Target, the KfrA N-terminal DNA-binding domain-containing protein from Paenibacillus: MPYISSKPDILPGHIAMEDAIERLQGAGLMEKDAKYPAQIVRRLISAGEIEGTMPGSKYHGYQVVEESLLKYIAEQSLSRQELLERSKRLESAEMERDEAWKSLKELKKENAKLKRQLAKLDPTSIKAENETKNEERDAE

Starting minibinder: SPEERKEFRRITDSFIKLGREFRAKQPGDEGAKKFAQAWAMLMKGIQNGDLELAQKARDLMEEYLKEAQ

Predicted starting complex, target first:
């Protein structure tokens, strides 16, 4: 790659591929040990997620429009943060549901206990001694 | 929060516009450093869901632009 080093032909508003990779990695949007980091950026360009230009003929790779990359990074970081928030809310809701289930279970036990105590005091219930019948409906 | 997401987008769009103008006036290494500092602050705000920090980042970028004019 003998001679390209002398040409800092960075188009206005563009950054080099290596800089784009570094920014994506710094934002956590690309693994620091990604096998094909340039290919990932090319896919983003081809998908229209970011903008890139091949500035010359020959052997110049893509240069990335800096503003488009910054916007992409910010949007992806917002989306990731929102997904983390939703996941946290879902986890909290599941814990609340489990706690409610636990409370319901305890109330069913107490209701069954009270029904047994009441049956001992009510003469009409004395013969219904097999009171272990399904108490779940009463605890509803 | 939908309201926070909207506010983050507003702050980010403003930041990018200001940053573009700033870098046009300060294209050298000093300008790049200032932009990187403000950008890092914005990203930390976004990643932590911290609207106040993101707003401060935008305000810092605006201050840099005023100093460059």
């Amino acid at each position: 790659m003998p001679y390209i080093s002398s040409k800092p032909d960075i188009l206005p508003g563009h950054i080099a591929m290596e800089d784009a990779i570094e920014r994506l990695q710094g934002a956590g949007l690309m693994e620091k040990d990604a096998k094909y980091p340039a290919q990932i950026v090319r896919r983003l360009i081809s998908a229209g997620e970011i903008e890139g230009t091949m500035p010359g003929s020959k052997y110049h790779g893509y240069q990335v429009v800096e503003e488009s990359l910054l916007k992409y990074i910010a949007e992806q970081s917002l989306s990731r943060q929102e997904l983390l928030e939703r996941s946290k809310r879902l986890e909290s809701a599941e814990m609340e549901r489990d706690e409610a289930w636990k409370s319901l279970k305890e109330l069913k036990k107490e209701n069954a206990k009270l029904k047994r105590q009441l049956a001992k005091l009510d003469p009409t219930s004395i013969k219904a001694e097999n009171e272990t019948k399904n108490e779940e409906r009463d605890a509803e | 929060s939908p309201e926070e997401r909207k506010e983050f987008r507003r702050i980010t769009d403003s930041f990018i516009k200001l940053g573009r103008e700033f870098r046009a006036k300060q294209p050298g290494d000093e300008g790049a450093k200032k932009f990187a500092q403000a950008w890092a602050m914005l990203m930390k705000g976004i990643q932590n869901g911290d609207l106040e920090l993101a707003q401060k980042a935008r305000d810092l970028m605006e201050e840099y632009l005023k100093e460059a004019q």

The site was a helical stretch of the target from Glu66 to Glu82, combining nonpolar side chains (Leu70, Ile73, Ala74, Leu78) with several glutamates. The binder met it with two helices, the first supplying arginines and both supplying nonpolar residues. All structures and changes in binding came from computation, not measurement. Each round modified the template, the best design up to that point.

## Round 1: positions 20 and 49

The predicted effect of p.Arg20Phe/p.Gly49Arg on binding was a reduction. On the first helix, position 20 traded its salt bridge with target Glu67 for packing against Glu66, Glu67 and Leu70. Loop residue 49, which had grazed target Gln81, now lay against Gln81 and Glu85. The added contact may not have repaid the lost charge pair, but the swaps were not separated.

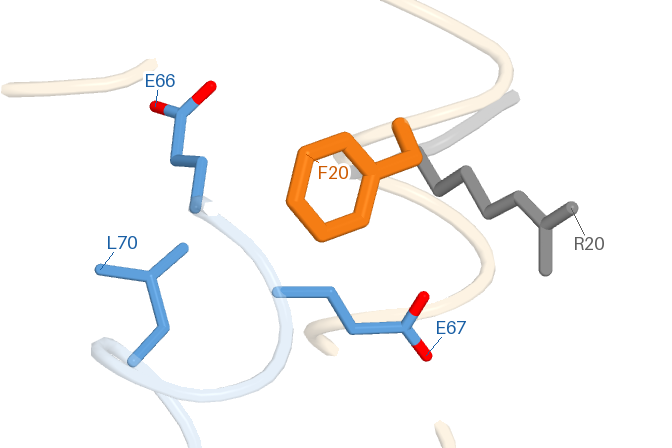
The p.Arg20Phe swap, old side chain gray and new orange, with target Glu66, Glu67 and Leu70 in blue. In every panel, a dashed line is a polar contact in that particular model; the description keeps to bonds found in a majority of the models.

## Round 2: position 46

The p.Ile46Glu variant was predicted to bind far less tightly than the template. Ile46, on the second helix, had rested against target Ala74, Ser77 and Leu78, and the variant could not be placed reliably. Burying a charge on this mostly nonpolar patch was probably costly.

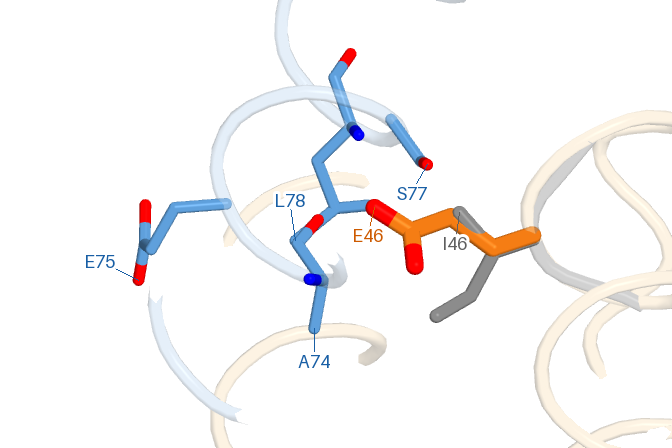
The p.Ile46Glu swap, overlaid on the template's pose, with target Ala74, Ser77 and Leu78.

## Round 3: position 20

Carrying p.Arg20Glu, the binder was expected to attach much less firmly. No dependable pose emerged. Reversing the charge presumably turned attraction to target Glu67 into repulsion.

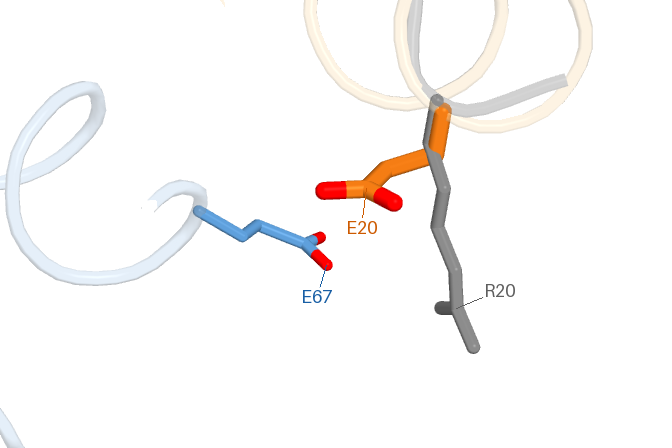
The p.Arg20Glu swap, overlaid on the template's pose, with target Glu67.

## Round 4: positions 5 and 9

Relative to the template, p.Arg5Ser/p.Arg9Asn gave a far poorer predicted binder. On the first helix, Arg5 had packed against target Leu78 and Glu82, hydrogen-bonded to Ser79 and formed a salt bridge with Glu82, while Arg9 had paired with Glu75. The short, neutral replacements left the pose uncertain, plausibly because both charge pairs were gone.

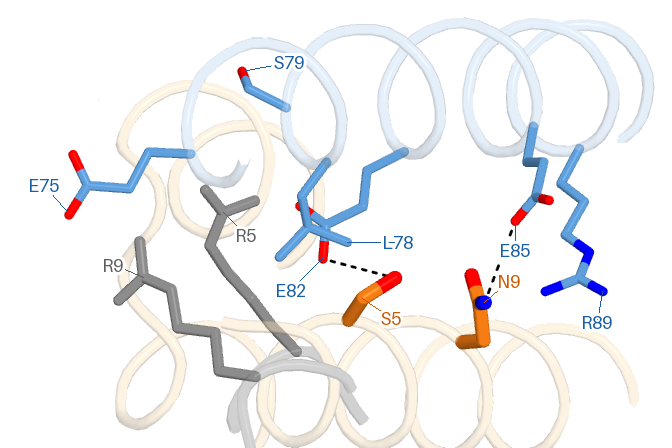
The p.Arg5Ser/p.Arg9Asn swaps with target Glu75, Leu78, Ser79 and Glu82.

## Round 5: positions 5 and 46

The computed effect of p.Arg5Ile/p.Ile46Val was a large reduction in binding, with no settled pose. Isoleucine could not reproduce Arg5's polar bonds to target Ser79 and Glu82, and valine offered one carbon fewer to the patch around target Leu78. Either could have contributed.

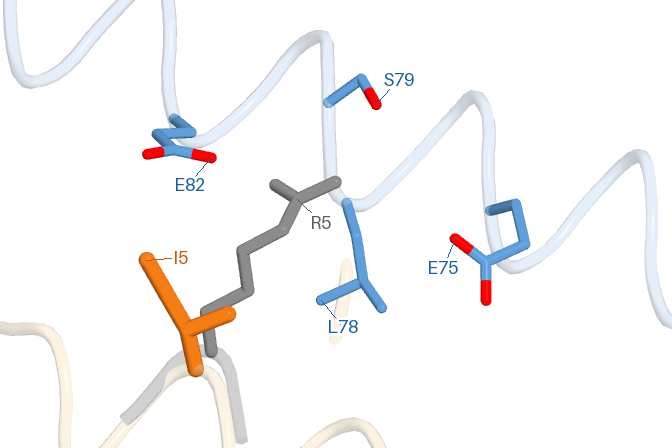
The p.Arg5Ile swap, overlaid on the template's pose, with target Leu78, Ser79 and Glu82.

## Round 6: position 5

The p.Arg5Tyr variant bound far less tightly in the model, and its placement was unreliable. Tyrosine can pack and hydrogen-bond but has no charge to offer target Glu82. This single swap suggested that bulk could not substitute for arginine's charge and flexible reach.

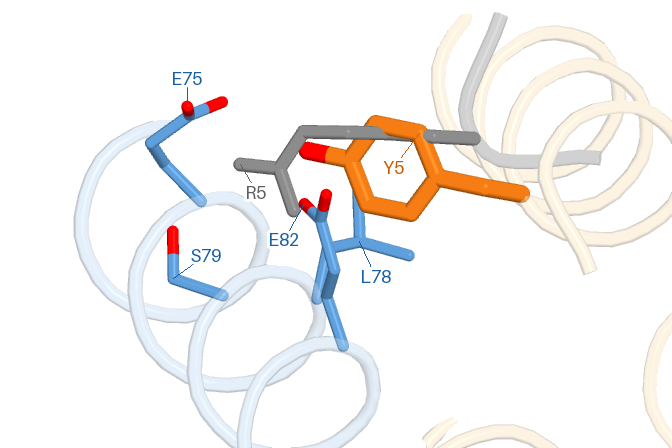
The p.Arg5Tyr swap with target Leu78, Ser79 and Glu82.

## Round 7: position 20

With p.Arg20Lys, the binder was predicted to attach about as firmly as the template, which was retained. Lysine preserved the salt bridge to target Glu67, implying that positive charge mattered more here than arginine's particular shape.

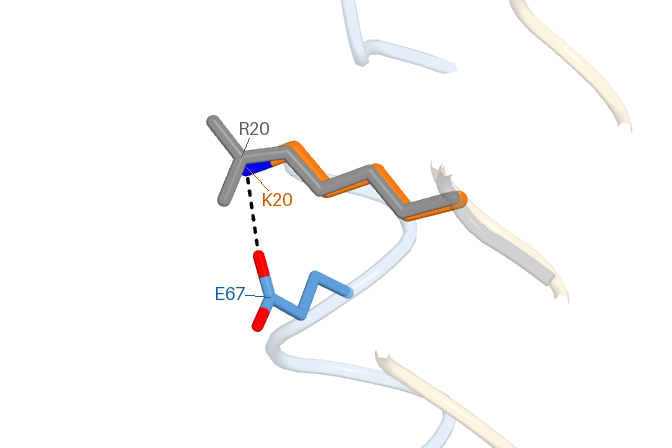
The p.Arg20Lys swap with target Glu67.

## Round 8: position 49

The p.Gly49Thr swap made a much poorer binder in the prediction, without a trustworthy pose. Gly49's faint contact with target Gln81 did not explain this. The loop may need a backbone shape that glycine adopts easily and branched threonine resists.

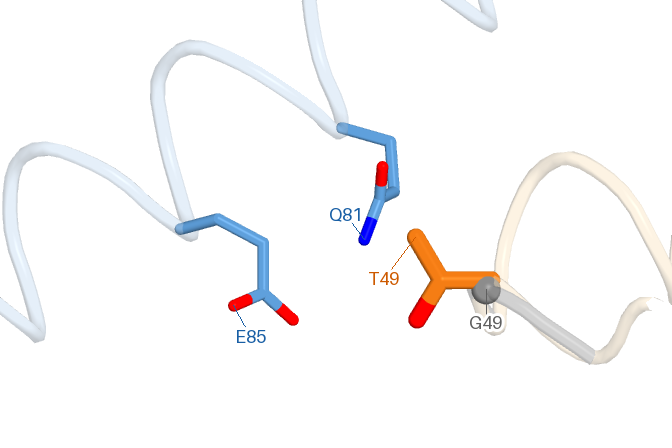
The p.Gly49Thr swap, overlaid on the template's pose, with target Gln81 and Glu85.

## Round 9: positions 47 and 49

The modelled effect of p.Gln47Val/p.Gly49Leu was a steep drop in binding, and the pose was unresolved. Gln47, on the second helix, had only brushed target Ala27, Ser77 and Gln81. Losing the loop glycine may again have mattered, although valine's share was unknown.

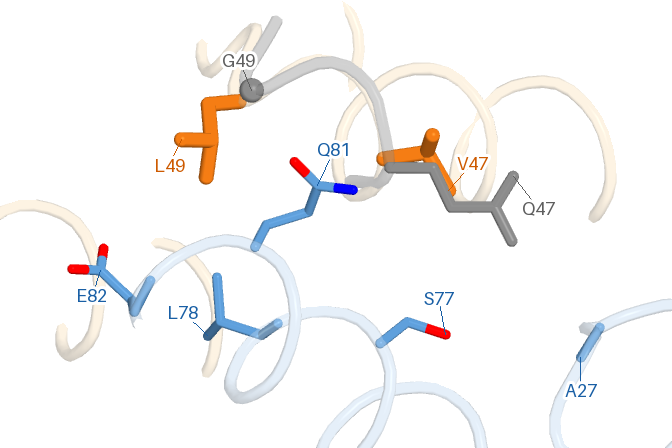
The p.Gln47Val/p.Gly49Leu swaps with target Ala27, Ser77 and Gln81.

## Round 10: position 1

The p.Ser1Asp variant was computed to bind about as tightly as the template and was not kept. Neither residue at this terminal position touched the target steadily. Binder Glu4 moved close to the like-charged target Glu85, at no evident net cost.

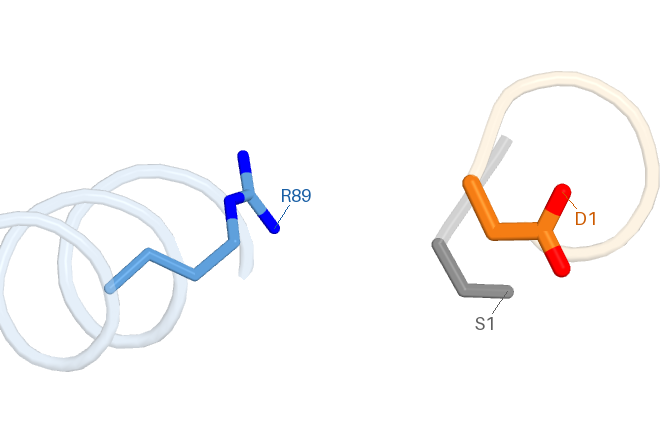
The p.Ser1Asp swap with target Arg89.

## Round 11: positions 1 and 5

Carrying p.Ser1Gly/p.Arg5Ala, the binder was expected to attach far less firmly, and no clear pose was found. Ser1 had no lasting contact to lose, whereas alanine could make neither of Arg5's bonds to target Ser79 and Glu82. Position 5 was the likelier cause, though not isolated.

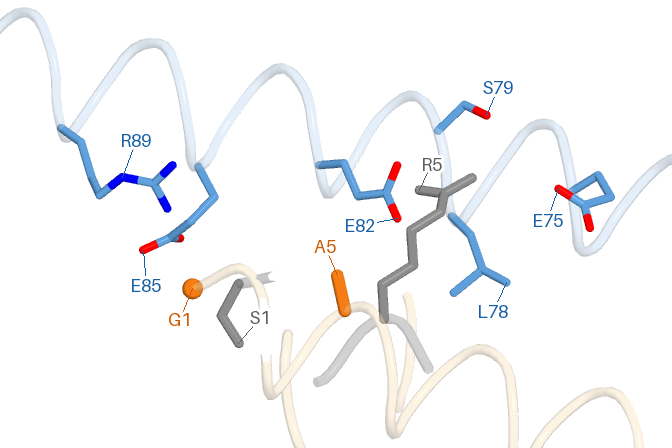
The p.Ser1Gly/p.Arg5Ala swaps with target Leu78, Ser79 and Glu82.

## Round 12: positions 16 and 20

Against the template, p.Ile16Val/p.Arg20Lys produced a far weaker predicted binder with an uncertain pose. Ile16, on the first helix, had nestled among target Glu67, Leu70 and Lys71. Since Lys20 alone had been neutral, the shorter valine probably filled that space too poorly.

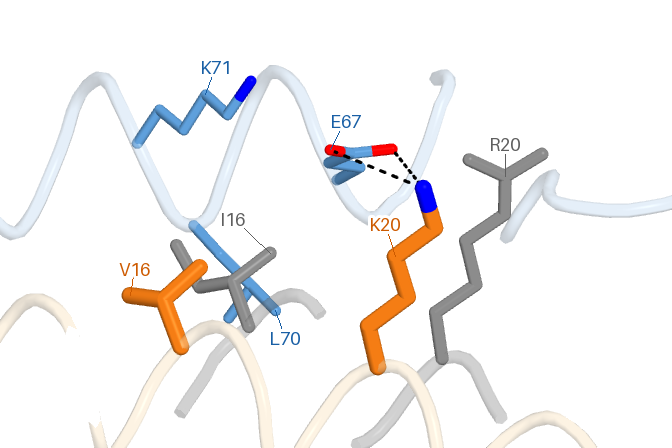
The p.Ile16Val/p.Arg20Lys swaps with target Glu67, Leu70 and Lys71.

## Round 13: position 16

The predicted effect of p.Ile16Arg was a large loss of binding, with no credible placement. Although target Glu67 was nearby, arginine would bring a charge against target Leu70 and Lys71, where compact nonpolar packing seemed to fit better.

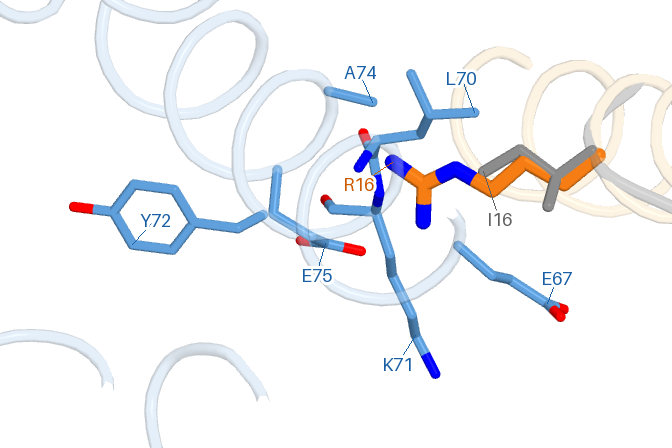
The p.Ile16Arg swap, overlaid on the template's pose, with target Glu67, Leu70 and Lys71.

## Round 14: position 31

The p.Gly31Ala variant was predicted to bind more tightly and became the template. Neither residue made steady contact with the target, but binder Arg23 gained a salt bridge to target Glu66. Alanine favors helices more than glycine does, so it may have acted indirectly by steadying the second helix.

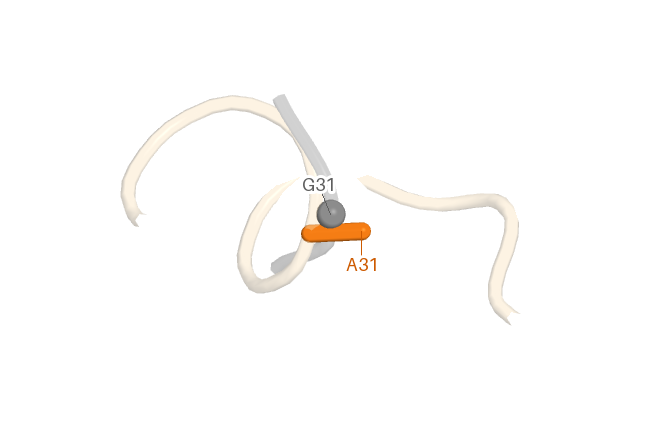
The p.Gly31Ala swap, with no target residue near enough to draw.

## Round 15: positions 16 and 46

With p.Ile16Trp/p.Ile46Thr, the binder attached much less firmly in the model and could not be positioned with confidence. Tryptophan may have crowded target Glu67, Leu70 and Lys71, while threonine offered a smaller, more polar surface to target Ala74 and Leu78. Their effects could not be separated.

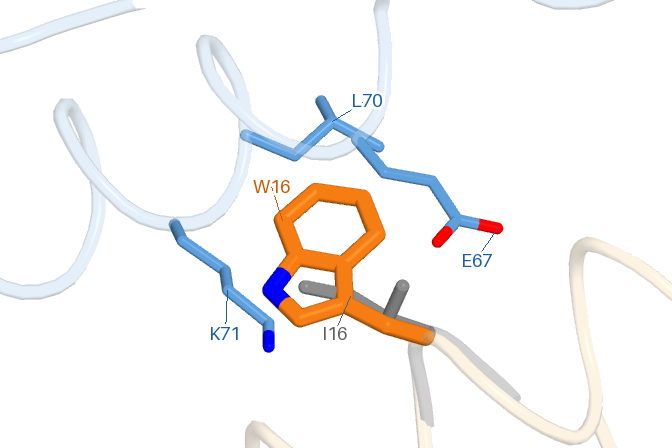
The p.Ile16Trp swap, overlaid on the template's pose, with target Glu67, Leu70 and Lys71.

## Round 16: positions 13 and 16

Compared with the template, p.Asp13Asn/p.Ile16Val gave a far poorer predicted binder. Residue 13, on the first helix, lost its charge but still just touched target Lys71. Val16 kept contact with target Glu67 and Lys71 but no longer packed against Leu70. That gap fitted the reading of round 12, although Asn13 may also have contributed.

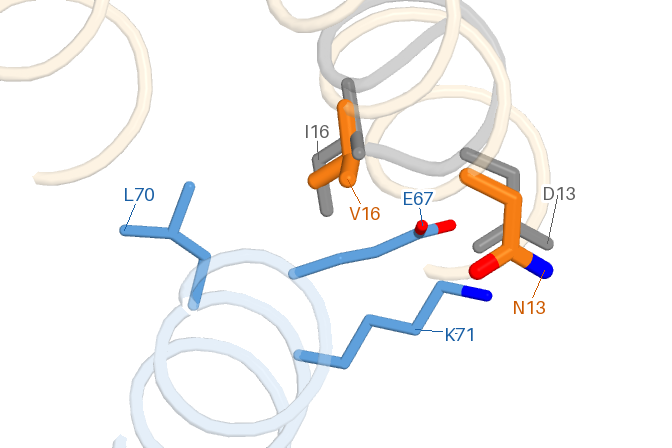
The p.Asp13Asn/p.Ile16Val swaps with target Glu67, Leu70 and Lys71.

## Round 17: position 47

The computed effect of p.Gln47Asn was a reduction in binding. Glutamine's glancing contacts with target Ala27, Ser77 and Gln81 gave way to a hydrogen bond with Arg80, and binder Arg5 gained one to the backbone of target Leu78. These new bonds did not explain the decline.

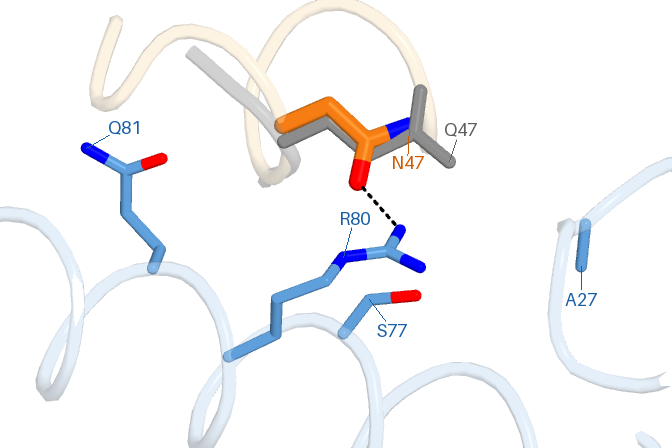
The p.Gln47Asn swap with target Ala27, Ser77, Arg80 and Gln81.

## Round 18: positions 12 and 47

The p.Thr12Ile/p.Gln47Asn variant was modelled as binding more tightly, and both swaps entered the template. On the first helix, Ile12 packed against target Ala74, which threonine had only skimmed in the previous template. Asn47 lightly touched target Ser77, Arg80 and Gln81. Binder Asp13 gained a salt bridge to target Lys71 while nearing the like-charged Glu75, and binder Arg5 lost a bridge it had been making to that glutamate. Because Asn47 alone had been unfavorable, the gain probably came from isoleucine's larger nonpolar surface, alone or through the pairing.

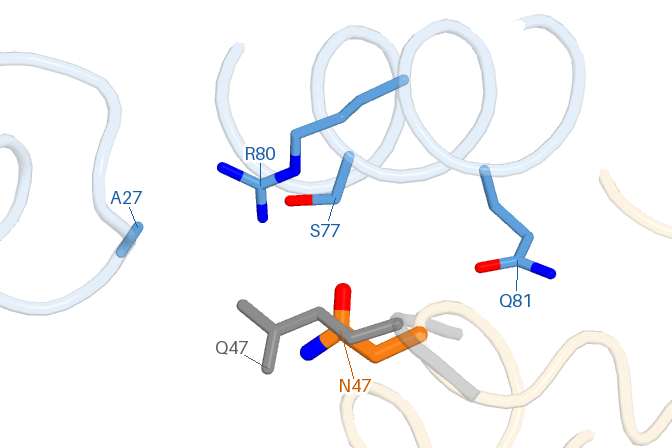
The p.Gln47Asn swap with target Ser77, Arg80 and Gln81.

## Round 19: positions 9 and 38

Carrying p.Arg9Lys/p.Ala38Leu, the binder was expected to attach more firmly, and both swaps were kept. Arg9's salt bridge to target Glu75 dwindled to a slight touch with lysine, and position 38, on the second helix, had no steady target contact before or after. The contacts did not account for the gain. Leucine might have improved the binder's internal packing, but neither swap was tested alone.

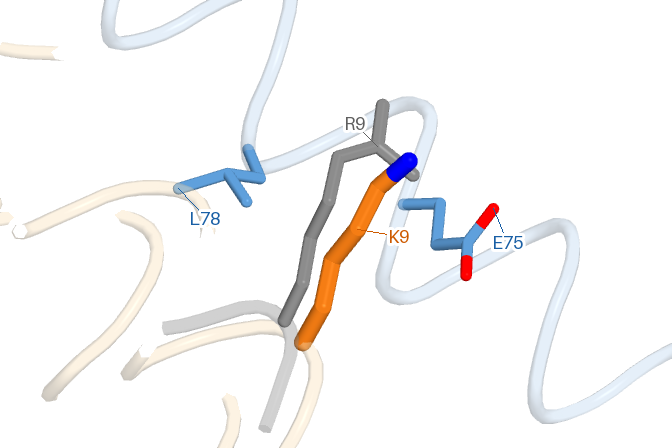
The p.Arg9Lys swap with target Glu75 and Leu78.

## The final design

The round 19 variant was the best overall, with a confidently modelled interface and far better predicted binding than the start. It carried p.Arg9Lys/p.Thr12Ile/p.Gly31Ala/p.Ala38Leu/p.Gln47Asn.

Final sequence: SPEERKEFKRIIDSFIKLGREFRAKQPGDEAAKKFAQLWAMLMKGINNGDLELAQKARDLMEEYLKEAQ

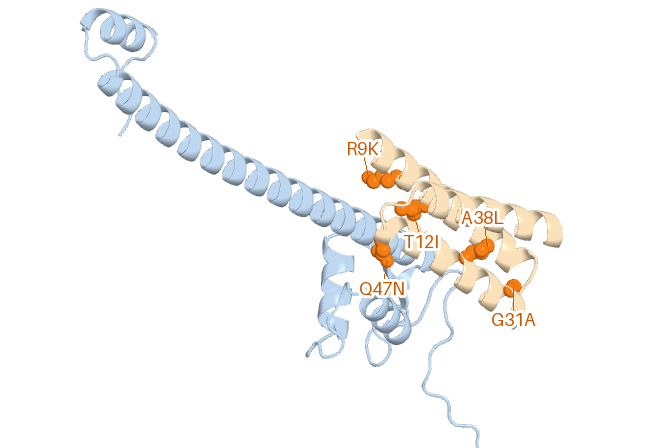
The final complex, with the target pale blue, the binder pale orange and the side chains changed from the start as orange spheres.

The predictions favored a nonpolar center on the binder: Ile16 against target Leu70, Ile12 against Ala74, and Ile46 against Ala74, Ser77 and Leu78. Binder Phe8, Phe35, Trp39 and Met43 completed this surface but were never varied. Around it, they favored positive charges facing the target's glutamates, namely arginine at position 5 for Glu82 and arginine or lysine at position 20 for Glu67. Binder Arg23 and Asp13 added bridges to target Glu66 and Lys71. A bridge from position 9 appeared dispensable, and the final hydrogen bond from binder Asn47 to target Arg80 had no demonstrated benefit.

Away from the interface, the predictions favored alanine at binder position 31 and keeping glycine at loop position 49. They argued against replacing Arg5 with a neutral residue, placing an acid at position 20, or putting a charge at position 16 or 46. Every variant that resized either of those two isoleucines also fared poorly.